Antibody Fv substitutions against a Bacillus LexA DNA-binding domain

The target was a LexA repressor DNA-binding domain-containing protein from Bacillus: MRKITERQFETLQVIENYINEKGFAPTYRELMNMLGLTSPSTVKGLLDALKRKEYVTWEAGSPRTLKVIK

The starting Fv, numbered sequentially along each chain, was: VH: QVQLVQSGAEVKKPGSSVKVSCKASGGASLRNVISWVRQAPGQGLEWMGWILNALDKTNYAQKFQGRVIITADESSNTAYMELNSLKSEDTAVYYCAKHYIQFPGGSGGSPYYWLDIWGQGTMVTVSS VL: DIVLTQTPLSLPVSLGDQASISCRSSQSLLYSEGENSLHWYLQKPGQSPKLLIYKGSNRFSGVPDRFSGSGSGTDFTLKISRVEAEDLGVYFCSQTDKGLRSTFGAGTKLELK

Here is the predicted structure of the unmutated complex.
Amino acid sequence: MRKITERQFETLQVIENYINEKGFAPTYRELMNMLGLTSPSTVKGLLDALKRKEYVTWEAGSPRTLKVIK
Amino acid sequence: QVQLVQSGAEVKKPGSSVKVSCKASGGASLRNVISWVRQAPGQGLEWMGWILNALDKTNYAQKFQGRVIITADESSNTAYMELNSLKSEDTAVYYCAKHYIQFPGGSGGSPYYWLDIWGQGTMVTVSS
Amino acid sequence: DIVLTQTPLSLPVSLGDQASISCRSSQSLLYSEGENSLHWYLQKPGQSPKLLIYKGSNRFSGVPDRFSGSGSGTDFTLKISRVEAEDLGVYFCSQTDKGLRSTFGAGTKLELK
């Protein structure tokens, strides 16, 4: 199952656009602000879902390692 | 380099069907919205429909509703456009194109959309 | 559907001329955020369309600064300050609405006199 929700799709597109524009990955805080969220757990939930569905990956504990892989 | 590479030219008889492929490469994937746009000889551009495979959504222009089927194969990173019951008026170059989406961020509002990357086009000729 | 009307349909020029192409929309393309959802493409002979200008006035990467877009709401203009041979072809304005449905102007053929 590779289908995502509209909010997960928005999250994925915001990450991709940021990387294309800046040349490096956003932090959690930057992503939270760009999505209009105030809860880190909501961002984590979106990223965990995207990772389970193989759209993104990152290295735990390492900032700016978020990658779009699909 | 993000690329959309389409299948080769086709010659078809009236009443048959054609299926054109559009393979994304160079970092693009079916996570992007892909539109199909056609151009009859000497004519302007005409939008046919789009697919967003990641959300399992499609949308077709009213003119083509019932005749066009847009699909995707995730394993090959390829979108397809099938046009059925071909007529001579369907003779055209068929393009796939990727949407860029600019989201408004946290302040609300609506996204902006534009077609930023186009395939090379596939000539489909319908003649008896 | 949003109708885009381009004028002129044919624009004969000499190299080095300034060229100006108009696009008029049947509905306002100004979004509440203050930007316009109107885009410009060039299709050279035998090629697919290529993006020139997005959101009314923003040049896409690699587009020379002799190209500029202006206007707002329903009236938009594409200008070329000094036409070069590589600029010849058909120019389209386009919009993509909130349902991702796209419409295009009929095109303006920029050609040598």
């Amino acid at each position: 199952m590779r289908k995502i929700t509209e909010r997960q799709f928005e999250t994925l597109q915001v990450i991709e656009n940021y990387i294309n524009e800046k040349g490096f990955a956003p932090t959690y805080r930057e992503l939270m602000n760009m999505l209009g969220l105030t809860s880190p757990s909501t961002v984590k939930g979106l990223l965990d879902a995207l990772k389970r569905k193989e759209y993104v990956t990152w290295e735990a504990g390492s900032p700016r390692t978020l990658k779009v892989i699909k | 380099q993000v690329q959309l590479v389409q299948s080769g030219a086709e010659v078809k008889k009236p009443g048959s069907s054609v299926k054109v492929s559009c393979k994304a490469s160079g970092g693009a994937s079916l996570r992007n919205v892909i539109s199909w746009v056609r151009q009859a000889p000497g004519q302007g551009l005409e939008w046919m429909g789009w697919i967003l495979n990641a959300l399992d959504k499609t949308n077709y222009a009213q003119k083509f509703q019932g005749r066009v089927i847009i699909t995707a194969d995730e394993s090959s990173n390829t979108a397809y456009m099938e046009l059925n019951s071909l007529k001579s008026e369907d003779t055209a170059v068929y393009y796939c194109a990727k949407h860029y989406i600019q989201f408004p961020g946290g302040s609300g509002g609506s996204p902006y959309y534009w077609l930023d990357i186009w395939g090379q086009g596939t000539m489909v000729t319908v003649s008896s | 559907d949003i109708v885009l009307t381009q004028t002129p349909l044919s624009l004969p020029v000499s190299l080095g001329d300034q060229a100006s192409i108009s696009c008029r929309s049947s509905q306002s393309l100004l979004y509440s955020e203050g930007e316009n959802s109107l885009h410009w493409y060039l299709q050279k002979p035998g090629q697919s369309p290529k993006l020139l200008i997005y959101k009314g006035s923003n040049r896409f990467s690699g587009v020379p600064d002799r190209f500029s877009g202006s206007g707002s709401g329903t009236d938009f203009t594409l200008k070329i300050s000094r036409v070069e041979a590589e600029d010849l072809g058909v120019y389209f304005c386009s919009q993509t609405d909130k349902g991702l449905r796209s419409t295009f102007g009929a095109g303006t053929k920029l050609e040598l006199k």

All structures and binding outcomes here were computational predictions, not assay results.

With heavy R31Y, N53W, A54D and F103H, the starting template was predicted to remain the better binder. Heavy D54 added a hydrogen bond to target Y55, but heavy Y31 lost arginine's salt bridge to target E16, and heavy W53 lost the hydrogen bonds to target K3. Those polar losses probably outweighed the gain.

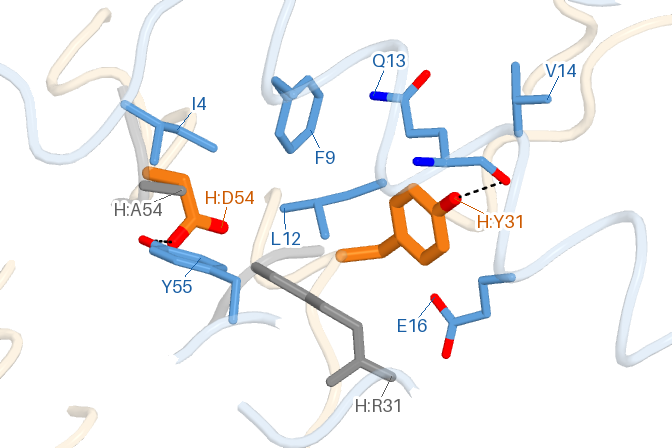
Heavy A54D and R31Y near target I4, E16 and Y55, with old side chains gray, new ones orange and target residues blue. Dashes in these pictures mark polar contacts in a single prediction; only those that persist from model to model count as bonds in the text.

Introducing heavy N53D and L55T gave much looser predicted binding. Heavy D53 formed a salt bridge with target K3, but the shorter, more polar heavy T55 no longer reached target F9. An extra charge pair apparently could not replace that hydrophobic contact.

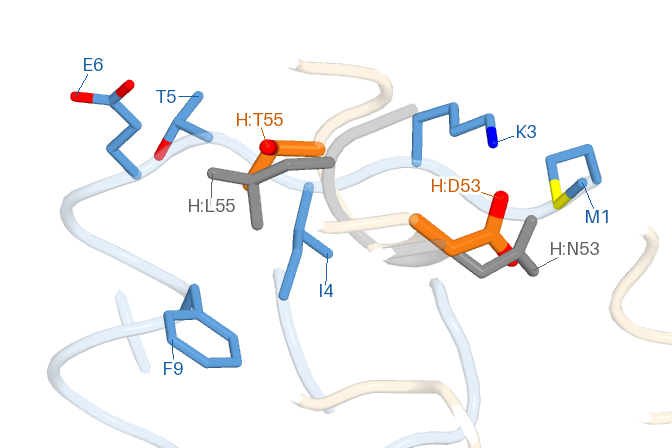
Heavy L55T and N53D beside target K3, I4, E6 and F9.

After heavy V33E and I101D, the binder was expected to hold on far more loosely than the template, and no reliable pose emerged. Both original side chains lay by target F9, so placing acids against that greasy ring was a plausible cause.

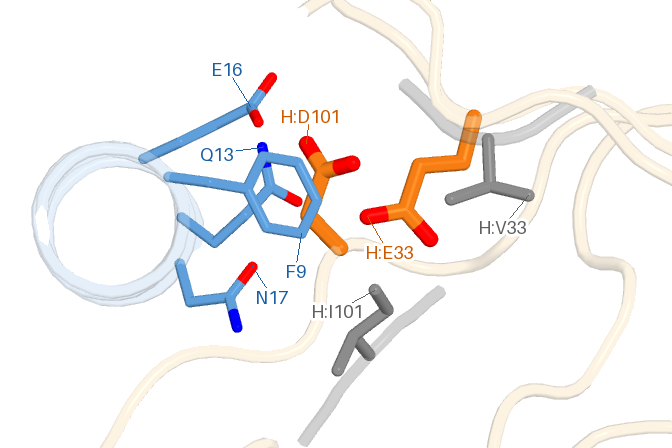
Heavy I101D and V33E, overlaid on the template's pose, near target F9 and N17.

The computed outcome for heavy N32R and F103Y was a wash. Heavy R32 took over the salt bridge to target E16 from heavy R31, which looked like a simple trade. Heavy Y103 lay against target E10, Q13 and V14 as phenylalanine had, adding a backbone hydrogen bond to target N17.

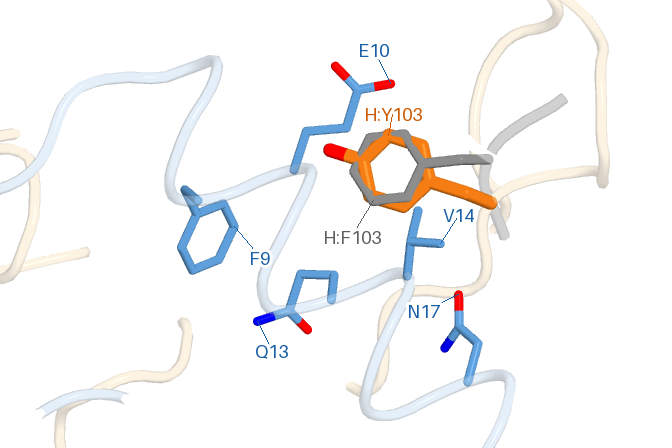
Heavy F103Y with target E10, Q13, V14 and N17.

The mutant with heavy S29T and Y100H roughly matched the template in predicted binding. Heavy S29 had only grazed target K70, and histidine's ring at heavy 100 rested against target N17 as tyrosine's had, so little changed at either site.

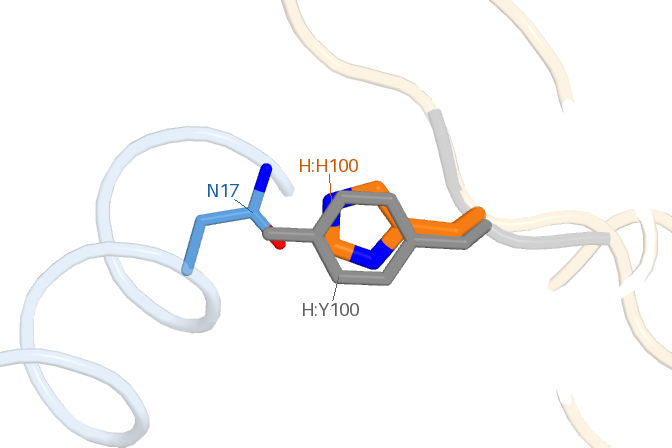
Heavy Y100H next to target N17.

Pairing heavy Y100H with F103L loosened modeled binding. This time heavy H100 only brushed target N17, and heavy L103 lost touch with target Q13. Thinner coverage of that helical face probably explained the drop.

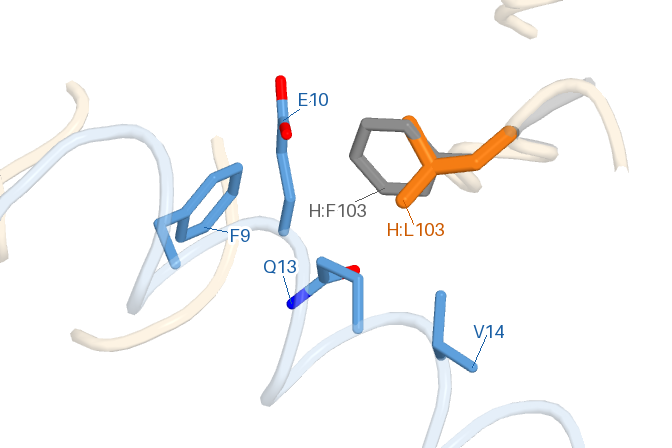
Heavy F103L facing target E10, Q13 and V14.

With heavy L52W, Y100H, I101Y and F103L, the predicted grip was about as tight as the template's. Heavy W52 and Y101 both met target F9, and heavy Y101 and L103 both reached target Q13. The added rings may have compensated for the previous pair, although the salt bridge from heavy K57 to target E6 disappeared.

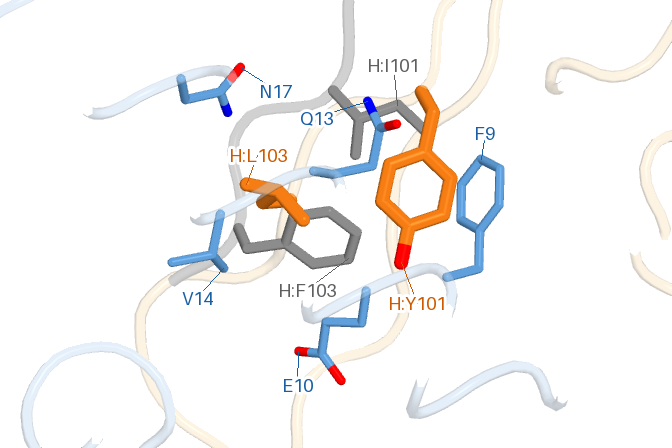
Heavy F103L and I101Y around target F9, Q13 and V14.

Heavy Q102E, F103Y and G105P with light S102V came out even in the prediction. Heavy Y103 preserved phenylalanine's packing, heavy 102 and 105 stayed at the fringe, and light 102 had no steady contact before or after.

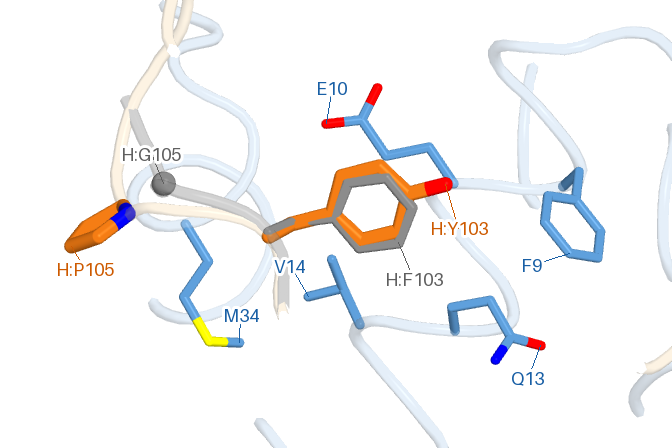
Heavy F103Y and G105P near target E10, Q13, V14 and M34.

The mutant carrying heavy F103Y and G106Y was predicted to outperform the template, and replaced it. The backbone of heavy Y103 and the neighboring heavy Y100 both hydrogen-bonded to target N17, while heavy Y106 only skimmed target M34. Those bonds had also appeared alongside heavy N32R without benefit, so the contacts did not fully explain the gain.

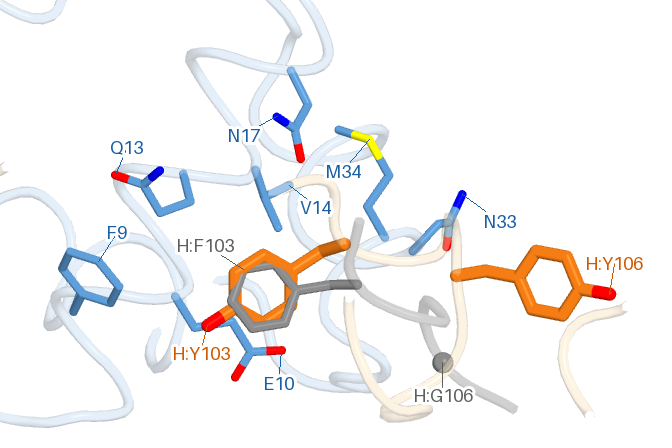
Heavy F103Y and G106Y with target Q13, V14, N17 and M34.

Introducing heavy R31K and D56F left predicted binding steady. Heavy K31 gave up the salt bridge to target E16 but lay along target L12 and Y55 and bonded to the target I69 backbone. Heavy F56 kept aspartate's contact with target K3. Heavy N32 gained a hydrogen bond to target E16 while heavy N53 lost its bonds to target K3, apparently an even exchange.

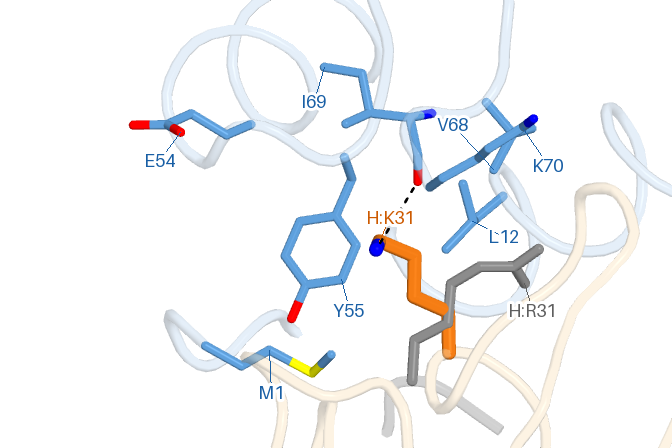
Heavy R31K among target L12, Y55, I69 and K70.

After heavy Q102S and Y106E, the modeled hold was far looser than the template's. Two marginal contacts vanished, and heavy E74 let go of target M1. These modest changes did not account for so large a loss.

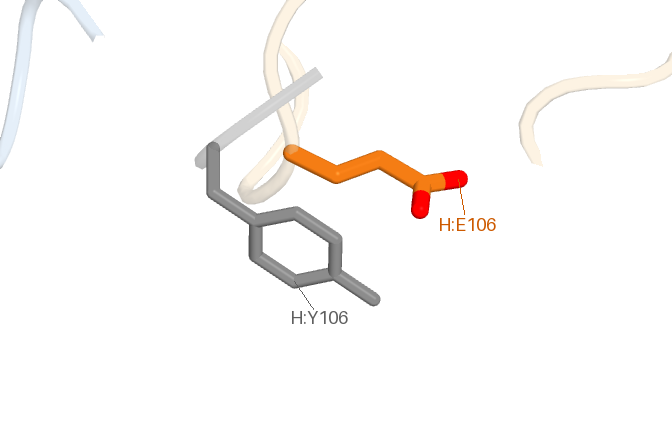
Heavy Y106E, with the old binder overlaid on the new pose and no target residue close enough to draw.

The predicted outcome for heavy G27T, R31K, D56F and Y106G was a gain, and this mutant became the template. Heavy K31 settled as before, and heavy F56 now covered target M1 as well as K3. Heavy T27 reached target N20, which glycine had not, and heavy V33 closed onto target F9. Since heavy R31K and D56F had been neutral together, the new threonine, the restored glycine or both probably tipped the balance.

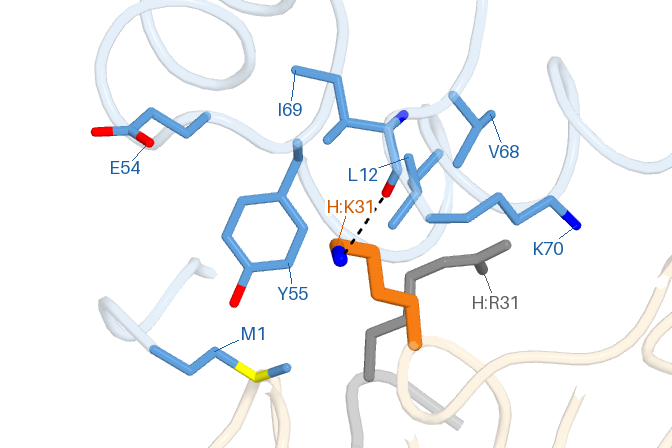
Heavy R31K beside target L12, Y55 and I69.

Against heavy L55N and Y103E, the template was predicted to be by far the better binder, and the mutant had no trustworthy pose. Asparagine replaced a leucine that had covered target I4 and F9, while glutamate put a negative charge where a ring had lain against target E10 and V14. Either could have been responsible.

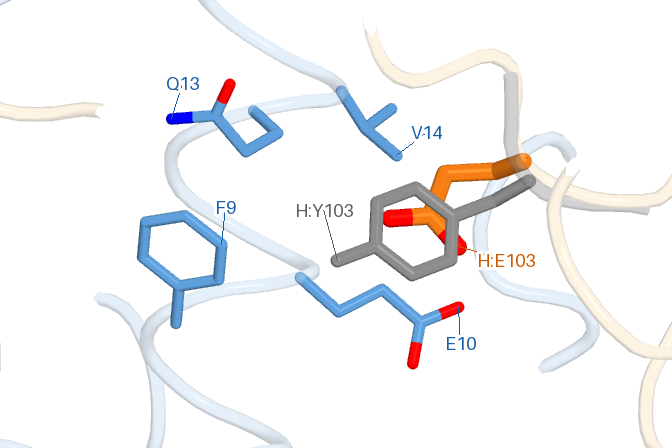
Heavy Y103E, overlaid on the template's pose, near target E10, Q13 and V14.

Introducing heavy S29R, L52M, A54P and I101F made computed binding much looser. The pose shifted, although heavy M52 and F101 still touched target F9 and heavy R29 met target K70. Proline lacks an amide hydrogen, and heavy P54 lost the backbone hydrogen bond to target I4, a likely contributor.

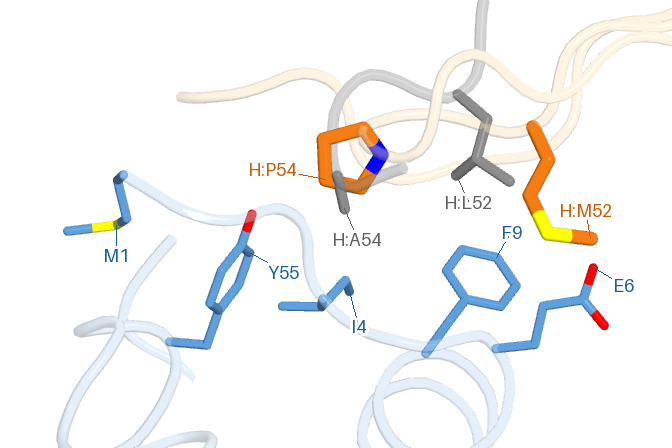
Heavy A54P and L52M near target I4, F9 and Y55.

After heavy L55W and I101L, the binder was expected to hold on far more loosely, with no dependable pose. Both original residues had flanked target F9. The substitutions stayed hydrophobic, so shape was the likelier problem, perhaps tryptophan's bulk beside target I4 and E6.

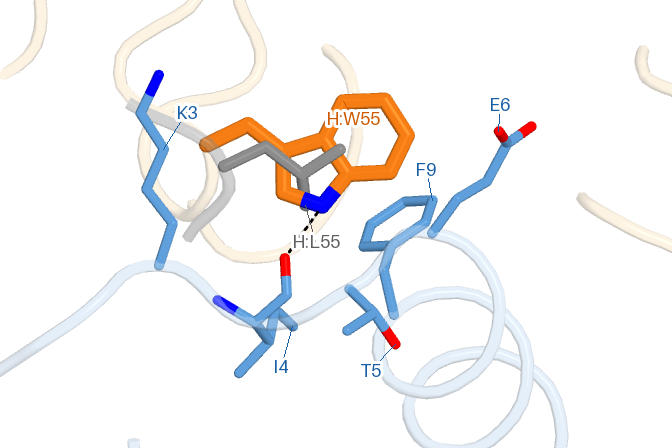
Heavy L55W against target I4, E6 and F9.

Heavy K31M, N32M, F56I and I101S amounted to a large predicted loss, again without a credible pose. Methionines could not reproduce the side-chain hydrogen bonds to target E16 and the target I69 backbone, and serine offered target F9 little to pack against. The cost could not be pinned on one substitution.

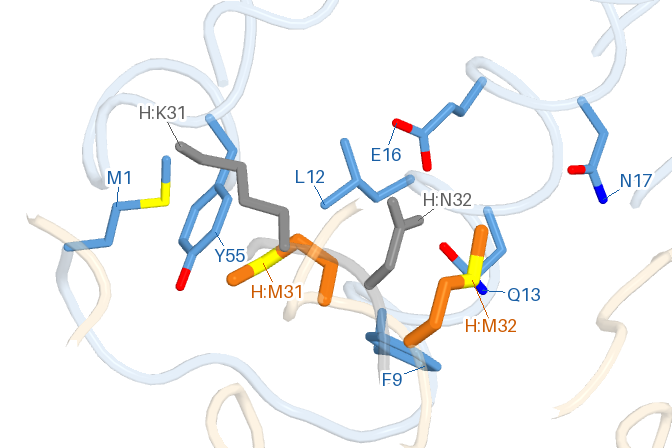
Heavy K31M and N32M near target L12, Q13, E16 and Y55.

With heavy L52I and N53L, the template was outperformed in the prediction, and both substitutions were carried forward. Heavy I52 stayed on target F9, which heavy A54 now also touched as heavy I101 drew away. Heavy N53 had already traded its bonds to target K3 for contact with target M1, so leucine plausibly suited that nonpolar neighbor better.

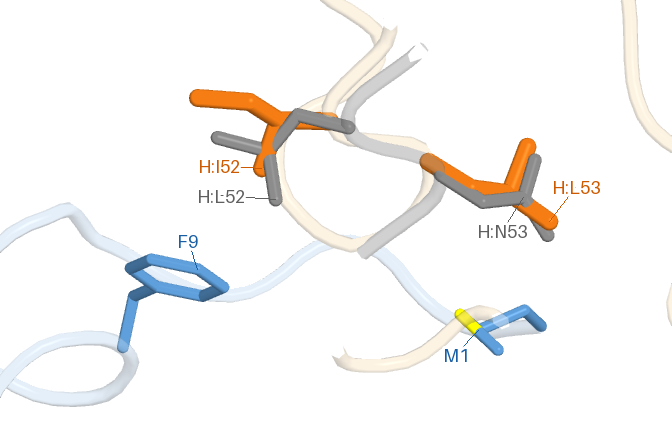
Heavy L52I and N53L with target M1 and F9.

Introducing heavy T27I, S29V, K57R and G106E gave much looser predicted binding. Heavy R57 kept the salt bridge to target E6, and heavy E106 touched target N33. However, heavy I27 lost the backbone bond to target K70 and heavy N32 lost its bonds to target Q13 and E16, suggesting a disturbed CDR-H1.

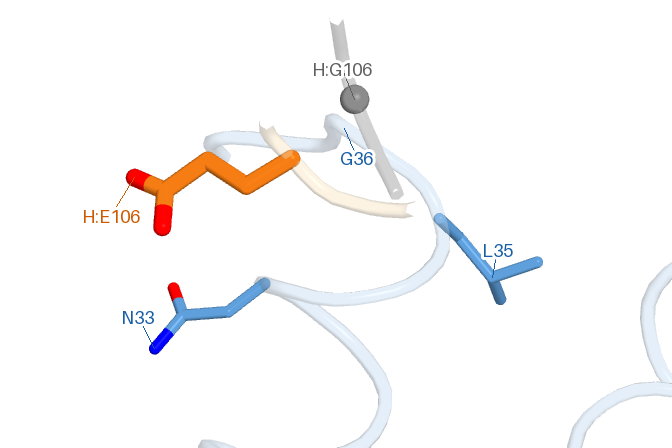
Heavy G106E near target N33, L35 and G36.

The best design overall carried heavy G27T, R31K, L52I, N53L, D56F and F103Y, and was predicted to bind far better than the start, with a confidently modeled interface: VH: QVQLVQSGAEVKKPGSSVKVSCKASGTASLKNVISWVRQAPGQGLEWMGWIILALFKTNYAQKFQGRVIITADESSNTAYMELNSLKSEDTAVYYCAKHYIQYPGGSGGSPYYWLDIWGQGTMVTVSS VL: DIVLTQTPLSLPVSLGDQASISCRSSQSLLYSEGENSLHWYLQKPGQSPKLLIYKGSNRFSGVPDRFSGSGSGTDFTLKISRVEAEDLGVYFCSQTDKGLRSTFGAGTKLELK

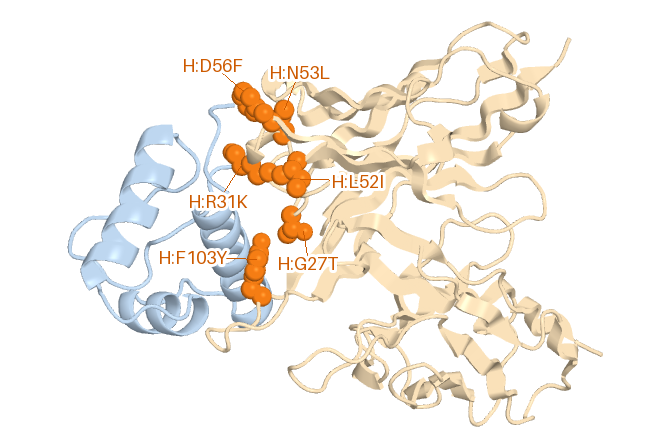
The final complex, with the target pale blue, the binder pale orange and side chains differing from the start as orange spheres.

The predictions favored a hydrophobic cluster around target F9 and I4, supplied by heavy V33, I52, A54 and L55, with heavy 54 free to make its backbone hydrogen bond. Nonpolar heavy L53 and F56 suited target M1, and a ring at heavy 103 suited target E10, Q13 and V14. Around that core, the preferred design kept a long basic side chain at heavy 31 along target L12 and Y55, a hydrogen-bonding heavy N32 toward target Q13 and E16, and heavy K57 opposite target E6. Heavy Y100 and the heavy I101 backbone held target N17.

The changes to avoid, though always tested in combination, were polar or oversized residues at heavy 55, proline at heavy 54, serine at heavy 101, and acids at heavy 33, 101, 103 or 106. Every mutant carrying one was predicted to bind far worse.